Researcher: The target is the core-binding domain of the tyrosine recombinase XerD from Chlamydia trachomatis serovar D, and the binder is a nanobody.

Target: LFHKRLIEQFTIFLSVDRGISPLSVQAYCQDVLLFLQRASIEATDRINQESVFLFVEKCHKAKESETTLARRLIALKVFFHFLK

Starting design: QVQLQESGGGLVQAGGSLRLSCAASGGTFNTYNMGWFRQAPGKEREFVAASNVLGIHTYYADSVRGRFTISRDNAKNTVYLEMNSLKPEDTAVYYCAALPLTRPFNLDPGAFDFWGQGTQVTVSS

Predicted starting complex, target first:
């Protein structure tokens, strides 16, 4: 419920305010959702530097490439701007 | 990992409706984009519809847009395909498939890691 509502709001931001294509919106939302899941985020006040660190550690444990991690972190940066 | 089982196929008259279900077990359903594909005899498996992990974004092949609706119920680990205004050319085995959230989003059949066994849909004229 929390993840769905948050991603719905982010989708509107990306598509309406930023004019991003539907496939690119899906790519951003997918990386953000993975962050929310891997860092066990169930409320916005749990989103902080420690949750990003946990996410990065989880991505490394999953053996994801540096290129993949960089793309995910770019998506998170856009998401954090949205949250402000 | 995730195991998928389709149900709801059958014989229906042209213009009729069917609702397919795909039950998921043995995995974390809320980490998969879900898709429906179909394969008619002598043809390659083709994309029909997809729903992202949360059910917010849905995608349809042009041939089914406006007639078919994909939905998912994450509490029940189930994805649905509601098929209306069925045509004989919709006759096929319909497959449910799952694409992990960690994979780049793609609607090509080759991108999906997990598949159900399929359910036959036959539309008579």
């Amino acid at each position: 419920l929390f993840h769905k509502r948050l991603i719905e709001q982010f989708t509107i931001f990306l598509s309406v305010d930023r004019g991003i294509s539907p496939l690119s919106v899906q790519a951003y939302c997918q990386d953000v959702l993975l962050f929310l899941q891997r860092a066990s985020i169930e409320a916005t006040d749990r989103i902080n530097q420690e949750s990003v660190f946990l996410f990065v550690e989880k991505c490394h444990k999953a053996k994801e490439s540096e290129t993949t991690l960089a793309r995910r972190l770019i998506a998170l940066k856009v998401f954090f701007h949205f949250l402000k | 990992q995730v195991q998928l089982q389709e149900s709801g196929g059958g014989l229906v008259q042209a213009g009729g409706s069917l609702r397919l279900s795909c039950a998921a077990s043995g995995g974390t359903f809320n980490t998969y984009n879900m898709g429906w594909f179909r394969q008619a005899p002598g043809k390659e498996r083709e994309f029909v519809a997809a729903s992202n992990v949360l059910g917010i974004h849905t995608y349809y092949a042009d041939s089914v847009r406006g007639r078919f609706t994909i939905s998912r119920d994450n509490a029940k680990n189930t994805v649905y395909l509601e098929m209306n205004s069925l045509k004989p050319e919709d006759t096929a085995v319909y497959y449910c498939a799952a694409l992990p959230l960690t994979r780049p989003f793609n609607l090509d059949p080759g991108a999906f890691d997990f598949w159900g066994q399929g359910t036959q849909v036959t539309v008579s004229s």

How does the nanobody sit?

Modeller: Every structure and outcome here is computed, and none reflects a measured affinity. Numbering runs sequentially along each chain, with no antibody scheme.

The nanobody's three CDR loops meet a mostly helical surface. In CDR1, Asn30 hydrogen-bonds through backbone to target Gln37, and Asn33 bonds to target Gln30. In CDR2, Val53, Leu54 and Ile56 together cover target Lys4, Ile7, Glu8 and Leu33, while Asn52 bonds to target Gln26 and His57 to target Thr11 and Gln26. In CDR3, Leu101, Thr102 and Phe105 lie against target Gln26, Gln30, Leu33 and Leu34.

Researcher: Change the binder's tyrosine 59 to histidine. Is binding stronger or weaker?

Modeller: Stronger, by prediction. Tyr59 in CDR2 only grazes target Leu23 and Gln26, whereas His59 rests against target Pro22 and Leu23 and hydrogen-bonds to Gln26. The binder's Asn52 gives up its bond to that glutamine, and His57 now packs against it. The smaller ring probably puts a polar group at a better distance. This becomes the best design so far.

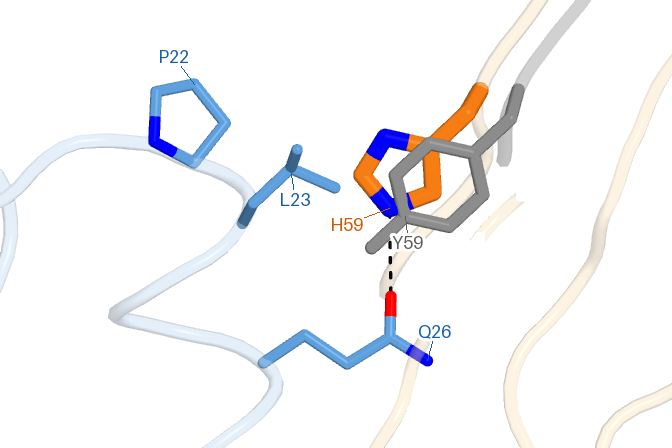
Tyrosine 59 to histidine beside target Pro22, Leu23 and Gln26, with the old side chain gray, the new one orange and target residues blue. In every panel, a dashed line is a polar contact in that particular model; some don't hold up in repeat predictions, and the text doesn't count them.

Researcher: Does leucine 107 to lysine leave binding unchanged?

Modeller: No, predicted binding falls sharply. Leu107 in CDR3 only brushes target Leu23, yet the variant has no reliable placement on the target. So slight a contact doesn't explain the loss, though the leucine might support the loop's shape.

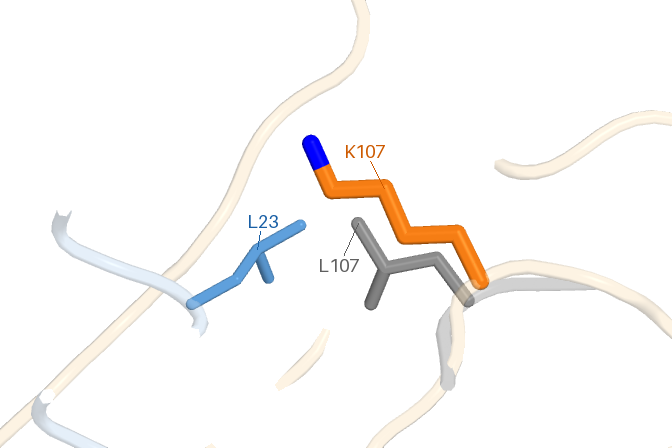
Leucine 107 to lysine near target Leu23, with the variant laid onto the earlier design's pose.

Researcher: Does histidine 57 to tyrosine help, hurt or do neither?

Modeller: It is predicted to hurt badly. His57 in CDR2 hydrogen-bonds to target Thr11 and sits against target Gln26 and Cys29. With tyrosine, no convincing complex emerges. The longer, hydroxyl-tipped side chain may not fit this space.

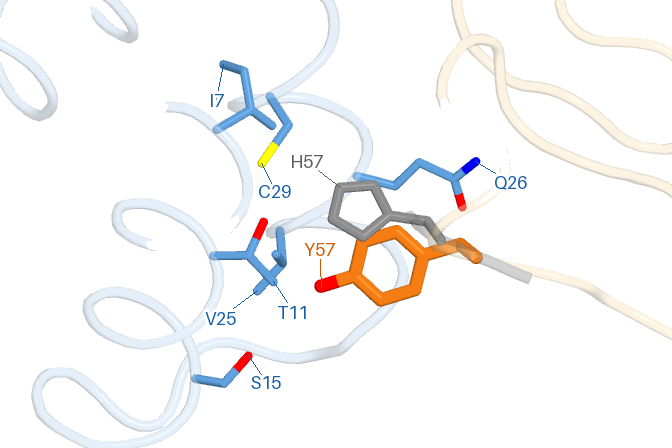
Histidine 57 to tyrosine among target Ile7, Thr11, Ser15, Val25, Gln26 and Cys29.

Researcher: Is binding preserved, improved or reduced after valine 53 to isoleucine?

Modeller: Reduced, in the prediction. Either side chain at this CDR2 position leans on target Leu33, so the extra carbon finds no new partner. It may crowd a spot that valine already fills.

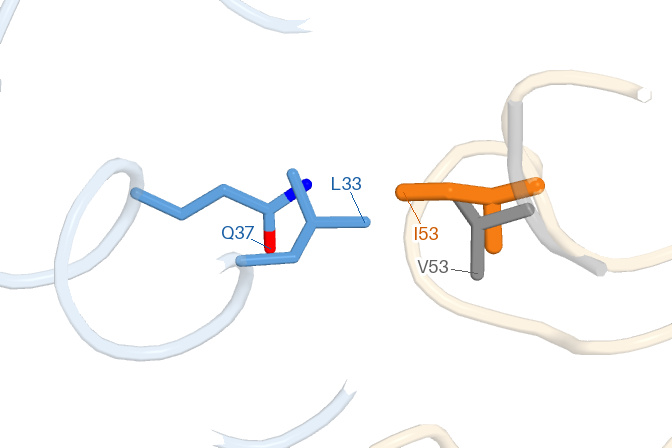
Valine 53 to isoleucine beside target Leu33 and Gln37.

Researcher: How does isoleucine 56 to asparagine compare with the best design so far?

Modeller: It is expected to do far worse. Ile56 in CDR2 nestles against target Lys4, Ile7 and Glu8, and the variant's position is uncertain. Lysine and glutamate have nonpolar stems beneath their charges, so this patch probably suits a hydrocarbon better than an amide.

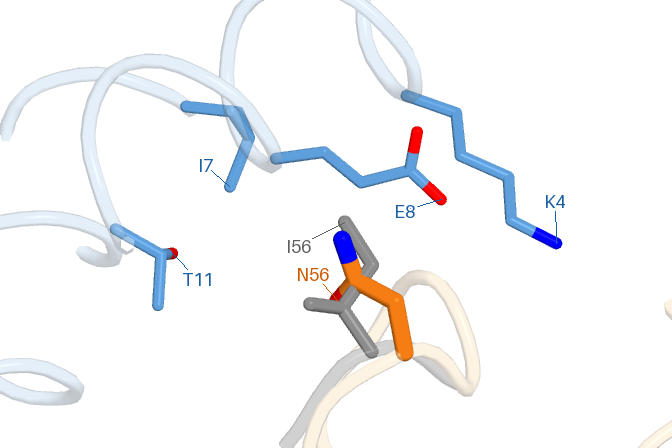
Isoleucine 56 to asparagine, laid onto the earlier design's pose by target Lys4, Ile7, Glu8 and Thr11.

Researcher: Do asparagine 30 to serine and leucine 54 to glycine together gain binding?

Modeller: No, the predicted loss is large, and the variant finds no dependable pose. Asn30 in CDR1 makes a backbone bond to target Gln37, which serine could in principle keep. Glycine cannot replace the CDR2 leucine's cover over target Ile7 and Leu33. That makes it the likelier cause, but the pair doesn't separate them.

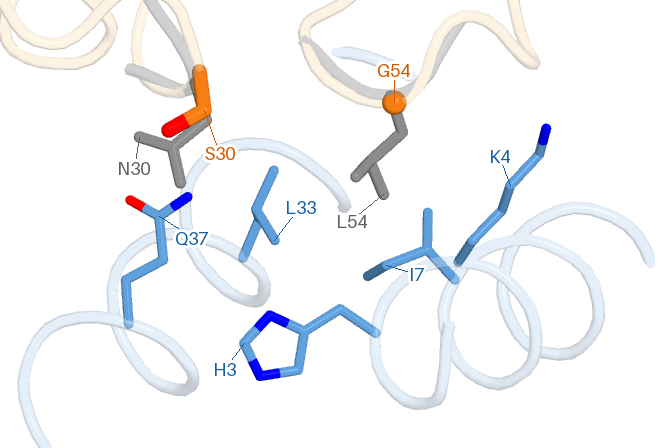
Leucine 54 to glycine and asparagine 30 to serine, laid onto the earlier design's pose near target His3, Lys4, Ile7, Leu33 and Gln37.

Researcher: Stronger or weaker with threonine 31 to asparagine and asparagine 33 to glycine?

Modeller: Weaker, as modelled. In CDR1, binder position 31 skims target Gln37 either way, while Gly33 loses the hydrogen bond to target Gln30. The binder's Asn52 gains packing on target Gln26, but Asn30 lets go of target Gln37 and Thr102 of target Leu34. The missing amide at 33 is a plausible cause, though either change could contribute.

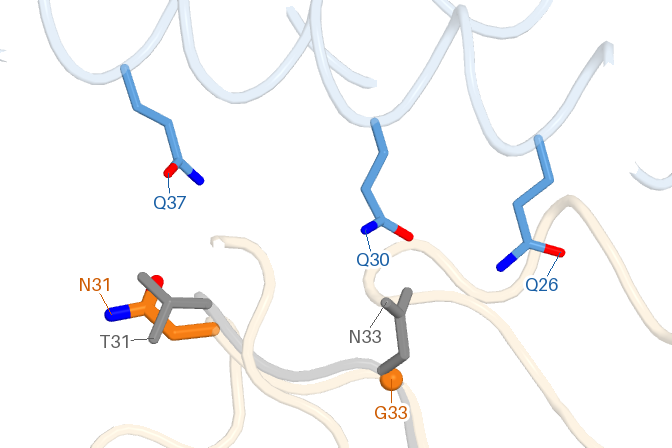
Asparagine 33 to glycine and threonine 31 to asparagine near target Gln26, Gln30 and Gln37.

Researcher: Is binding unchanged by asparagine 52 to aspartate plus threonine 102 to aspartate?

Modeller: No, predicted binding goes up. In CDR2, Asp52 settles against target Gln26, which Asn52 hardly reaches in the best design so far. In CDR3, Asp102 keeps threonine's packing on target Leu34 and its backbone bond to target Arg72. It adds a salt bridge to target Arg38, although it also approaches the like charge of target Glu64. The binder's Arg103 loses a backbone bond to target Gln30. Neither change can take sole credit, and both carry forward in the new best design so far.

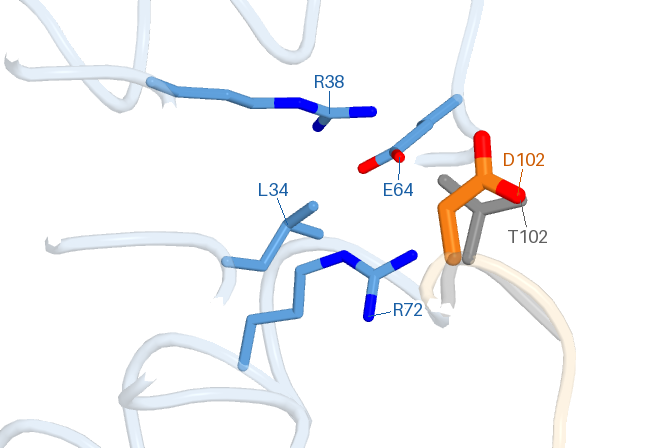
Threonine 102 to aspartate among target Leu34, Arg38, Glu64 and Arg72.

Researcher: How would you rate isoleucine 56 to threonine with phenylalanine 105 to threonine?

Modeller: Very harmful, by prediction, with no trustworthy pose. Ile56 covers target Lys4, Ile7 and Glu8, and Phe105 in CDR3 lies against target Leu23 and Gln26. Threonine is smaller and more polar than both, so either patch could be left poorly covered.

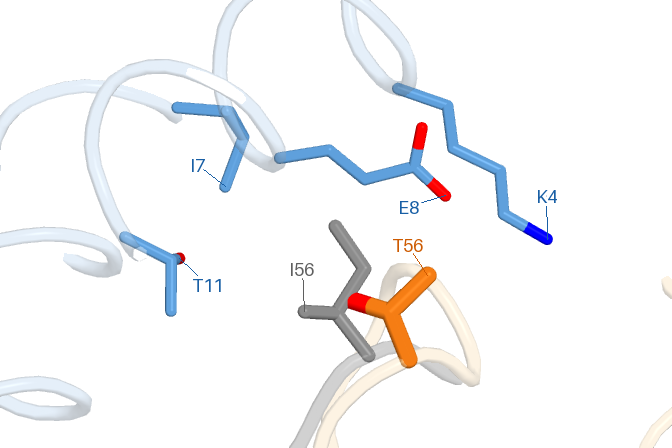
Isoleucine 56 to threonine, laid onto the earlier design's pose beside target Lys4, Ile7, Glu8 and Thr11.

Researcher: Do isoleucine 56 to valine and arginine 103 to glycine preserve, improve or reduce binding?

Modeller: They greatly reduce predicted binding, and the complex is poorly defined. Valine offers one carbon less to the target's Ile7 patch. Arg103 scarcely meets target Gln30, but glycine could loosen CDR3. Either might be responsible.

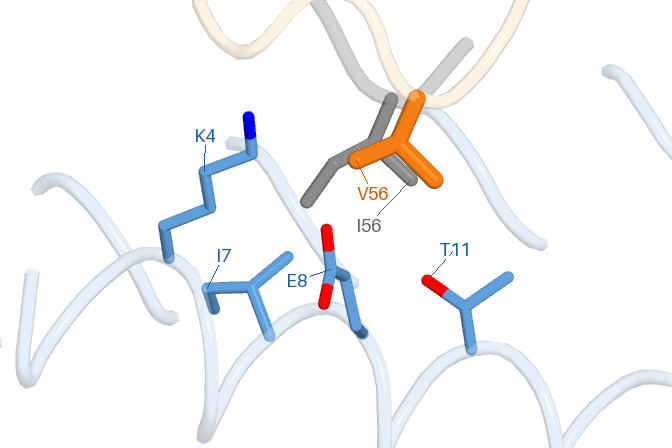
Isoleucine 56 to valine beside target Lys4, Ile7, Glu8 and Thr11.

Researcher: How does aspartate 102 to glutamine compare with the best design so far?

Modeller: It is predicted to roughly match it. Gln102 keeps the backbone bond to target Arg72, but drops the packing on target Leu34 and the salt bridge to target Arg38. It also avoids the like charge of target Glu64, so losses and relief may cancel. The salt bridge appears dispensable, though Asp102 stays in the design.

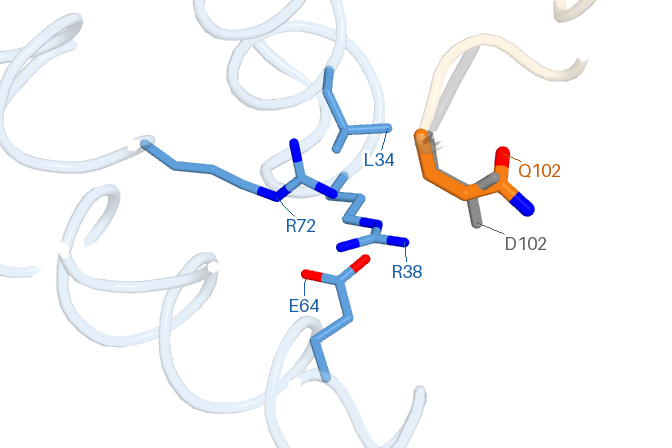
Aspartate 102 to glutamine among target Leu34, Arg38, Glu64 and Arg72.

Researcher: Is isoleucine 56 to phenylalanine a gain-of-binding variant?

Modeller: No, it loses a great deal of predicted binding. The ring contacts target Glu8 and Thr11, abandoning Lys4 and Ile7. The binder's His57 gains packing on target Thr11, while Asn30 loses its backbone bond to target Gln37. Alongside the asparagine result, this suggests that the site needs isoleucine's shape as well as its nonpolar character.

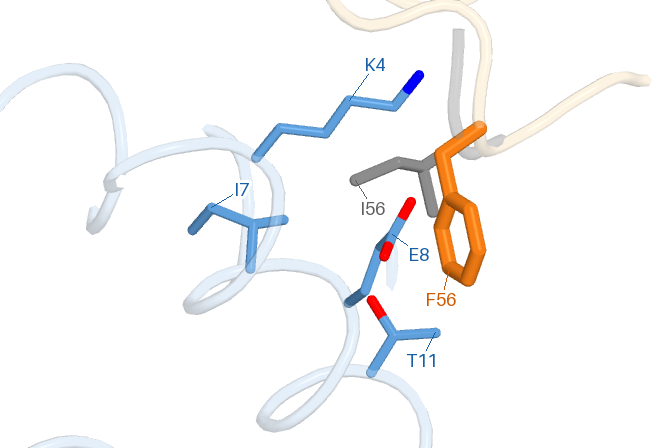
Isoleucine 56 to phenylalanine beside target Lys4, Ile7, Glu8 and Thr11.

Researcher: Which word fits binding after phenylalanine 105 to glycine, stronger or weaker?

Modeller: Weaker, and the predicted drop is large. The ring's contact with target Leu23 and Gln26 gives way to a faint touch on target Gln30. The binder's His59 also leaves target Leu23, and Leu101 loses its backbone bond to target Gln30, though His57 gains packing on target Thr11. The ring probably both covers the helix and steadies neighbouring contacts.

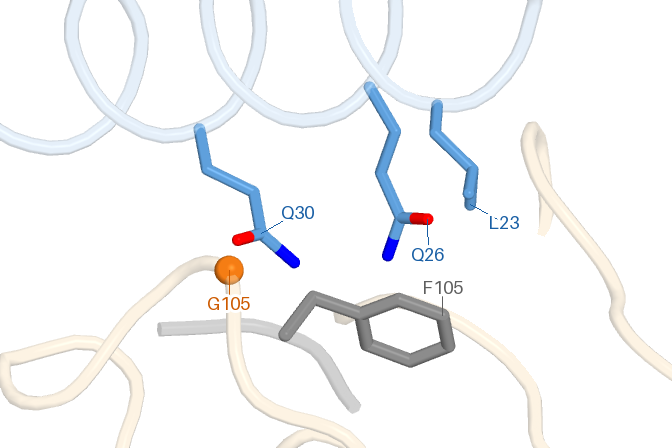
Phenylalanine 105 to glycine near target Leu23, Gln26 and Gln30.

Researcher: Does valine 53 to leucine leave binding where it is?

Modeller: No, computed binding goes down. Leucine meets target Leu33 just as valine does, so the contacts show no clear cause. With isoleucine also worse, the position seems to favor the smaller side chain.

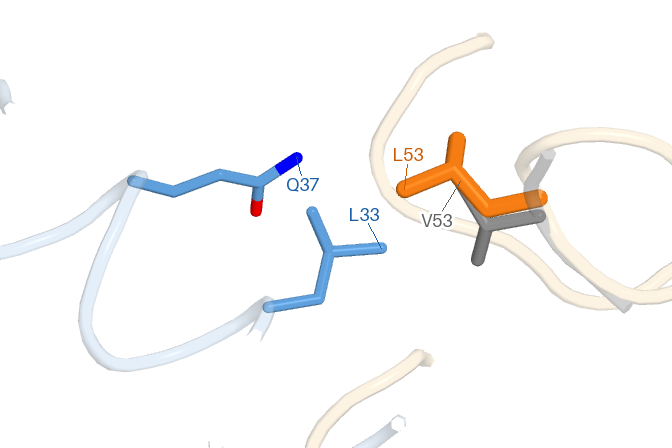
Valine 53 to leucine beside target Leu33 and Gln37.

Researcher: Is asparagine 33 to tyrosine helpful, harmful or neutral?

Modeller: Severely harmful, in the prediction. Tyr33 still hydrogen-bonds to target Gln30 and packs against it too. The binder's Arg103 regains its backbone bond to that glutamine, and His57 packs on target Thr11, but His59 and Phe105 both come off target Leu23. The bulky ring may shift how the binder sits, although these contacts don't explain so large a loss.

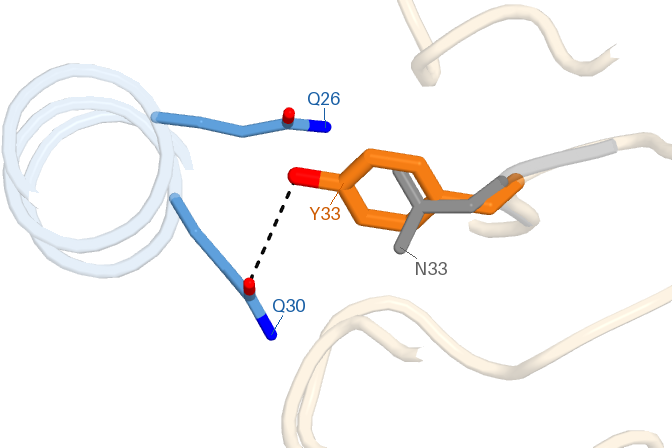
Asparagine 33 to tyrosine near target Gln26 and Gln30.

Researcher: Is binding preserved, improved or reduced after histidine 57 to phenylalanine?

Modeller: Improved, by prediction. Phe57 gives up the hydrogen bond to target Thr11 and instead fits against target Thr11, Val25, Gln26 and Cys29. The binder's Leu54 gains a backbone bond to target Lys4. Meanwhile His59 and Phe105 leave target Leu23, and Leu101 loses its backbone bond to target Gln30, so those contacts look expendable. The pocket seems to welcome a nonpolar ring, and since tyrosine differs only by its hydroxyl, that group probably lacks room or a partner. This is now the best design so far.

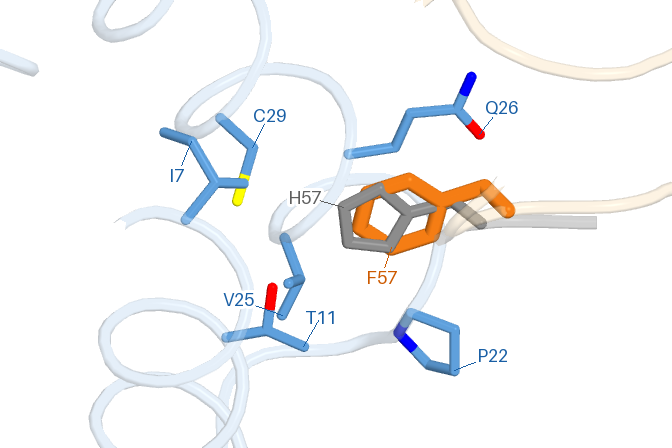
Histidine 57 to phenylalanine among target Ile7, Thr11, Pro22, Val25, Gln26 and Cys29.

Researcher: How do aspartate 102 to leucine and phenylalanine 105 to leucine compare with that design?

Modeller: They are expected to fall far short, and the variant cannot be placed with confidence. Leu102 cannot form aspartate's salt bridge to target Arg38 and brings a greasy group into charged surroundings. Leu105 replaces the flat ring against target Gln26. Glutamine's tolerance at 102 argues against the lost bridge alone, but neither change is isolated.

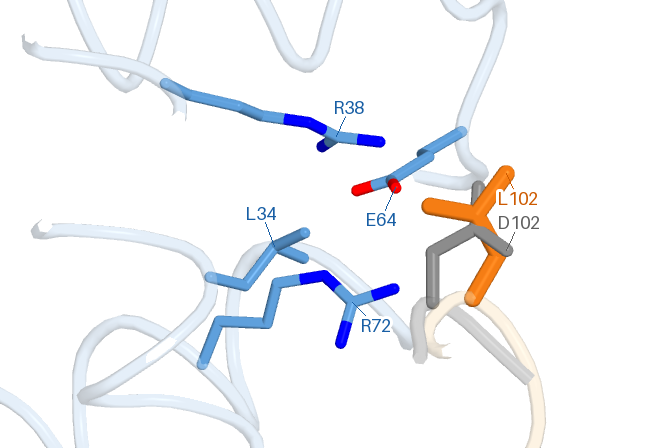
Aspartate 102 to leucine, laid onto the earlier design's pose among target Leu34, Arg38, Glu64 and Arg72.

Researcher: Which design comes out best overall?

Modeller: The one carrying Asp52, Phe57, His59 and Asp102. It is predicted to bind far better than the starting design, with a confidently modelled interface.

Final design: QVQLQESGGGLVQAGGSLRLSCAASGGTFNTYNMGWFRQAPGKEREFVAASDVLGIFTHYADSVRGRFTISRDNAKNTVYLEMNSLKPEDTAVYYCAALPLDRPFNLDPGAFDFWGQGTQVTVSS

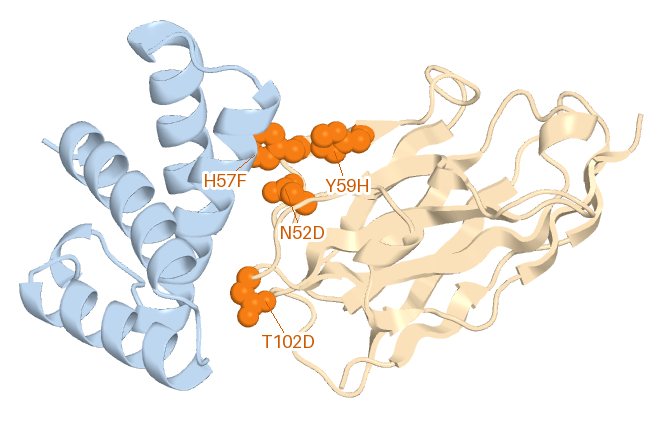
The whole final complex, with the target pale blue, the binder pale orange and side chains that differ from the start as orange spheres.

Researcher: What does this target want from a binder?

Modeller: The predictions favor closely fitted nonpolar side chains in CDR2: valine at 53 against target Leu33, isoleucine at 56 over target Lys4, Ile7 and Glu8, and phenylalanine at 57 among target Thr11, Val25, Gln26 and Cys29. The binder's Leu54 and Leu101 extend that cover across target Ile7, Leu33 and Leu34, though neither is changed alone, and its Phe105 supplies a ring against target Gln26.

They also favor compact polar partners for the target's glutamines, with Asn33 at Gln30 and His59 at Gln26. Binder position 102 keeps a backbone bond to target Arg72 with either aspartate or glutamine, and Asp52 has support only as part of a pair.

On the binder, the predictions argue against extra bulk at 33 or 53, an amide or aromatic ring at 56, tyrosine at 57, glycine at 105 and lysine at 107.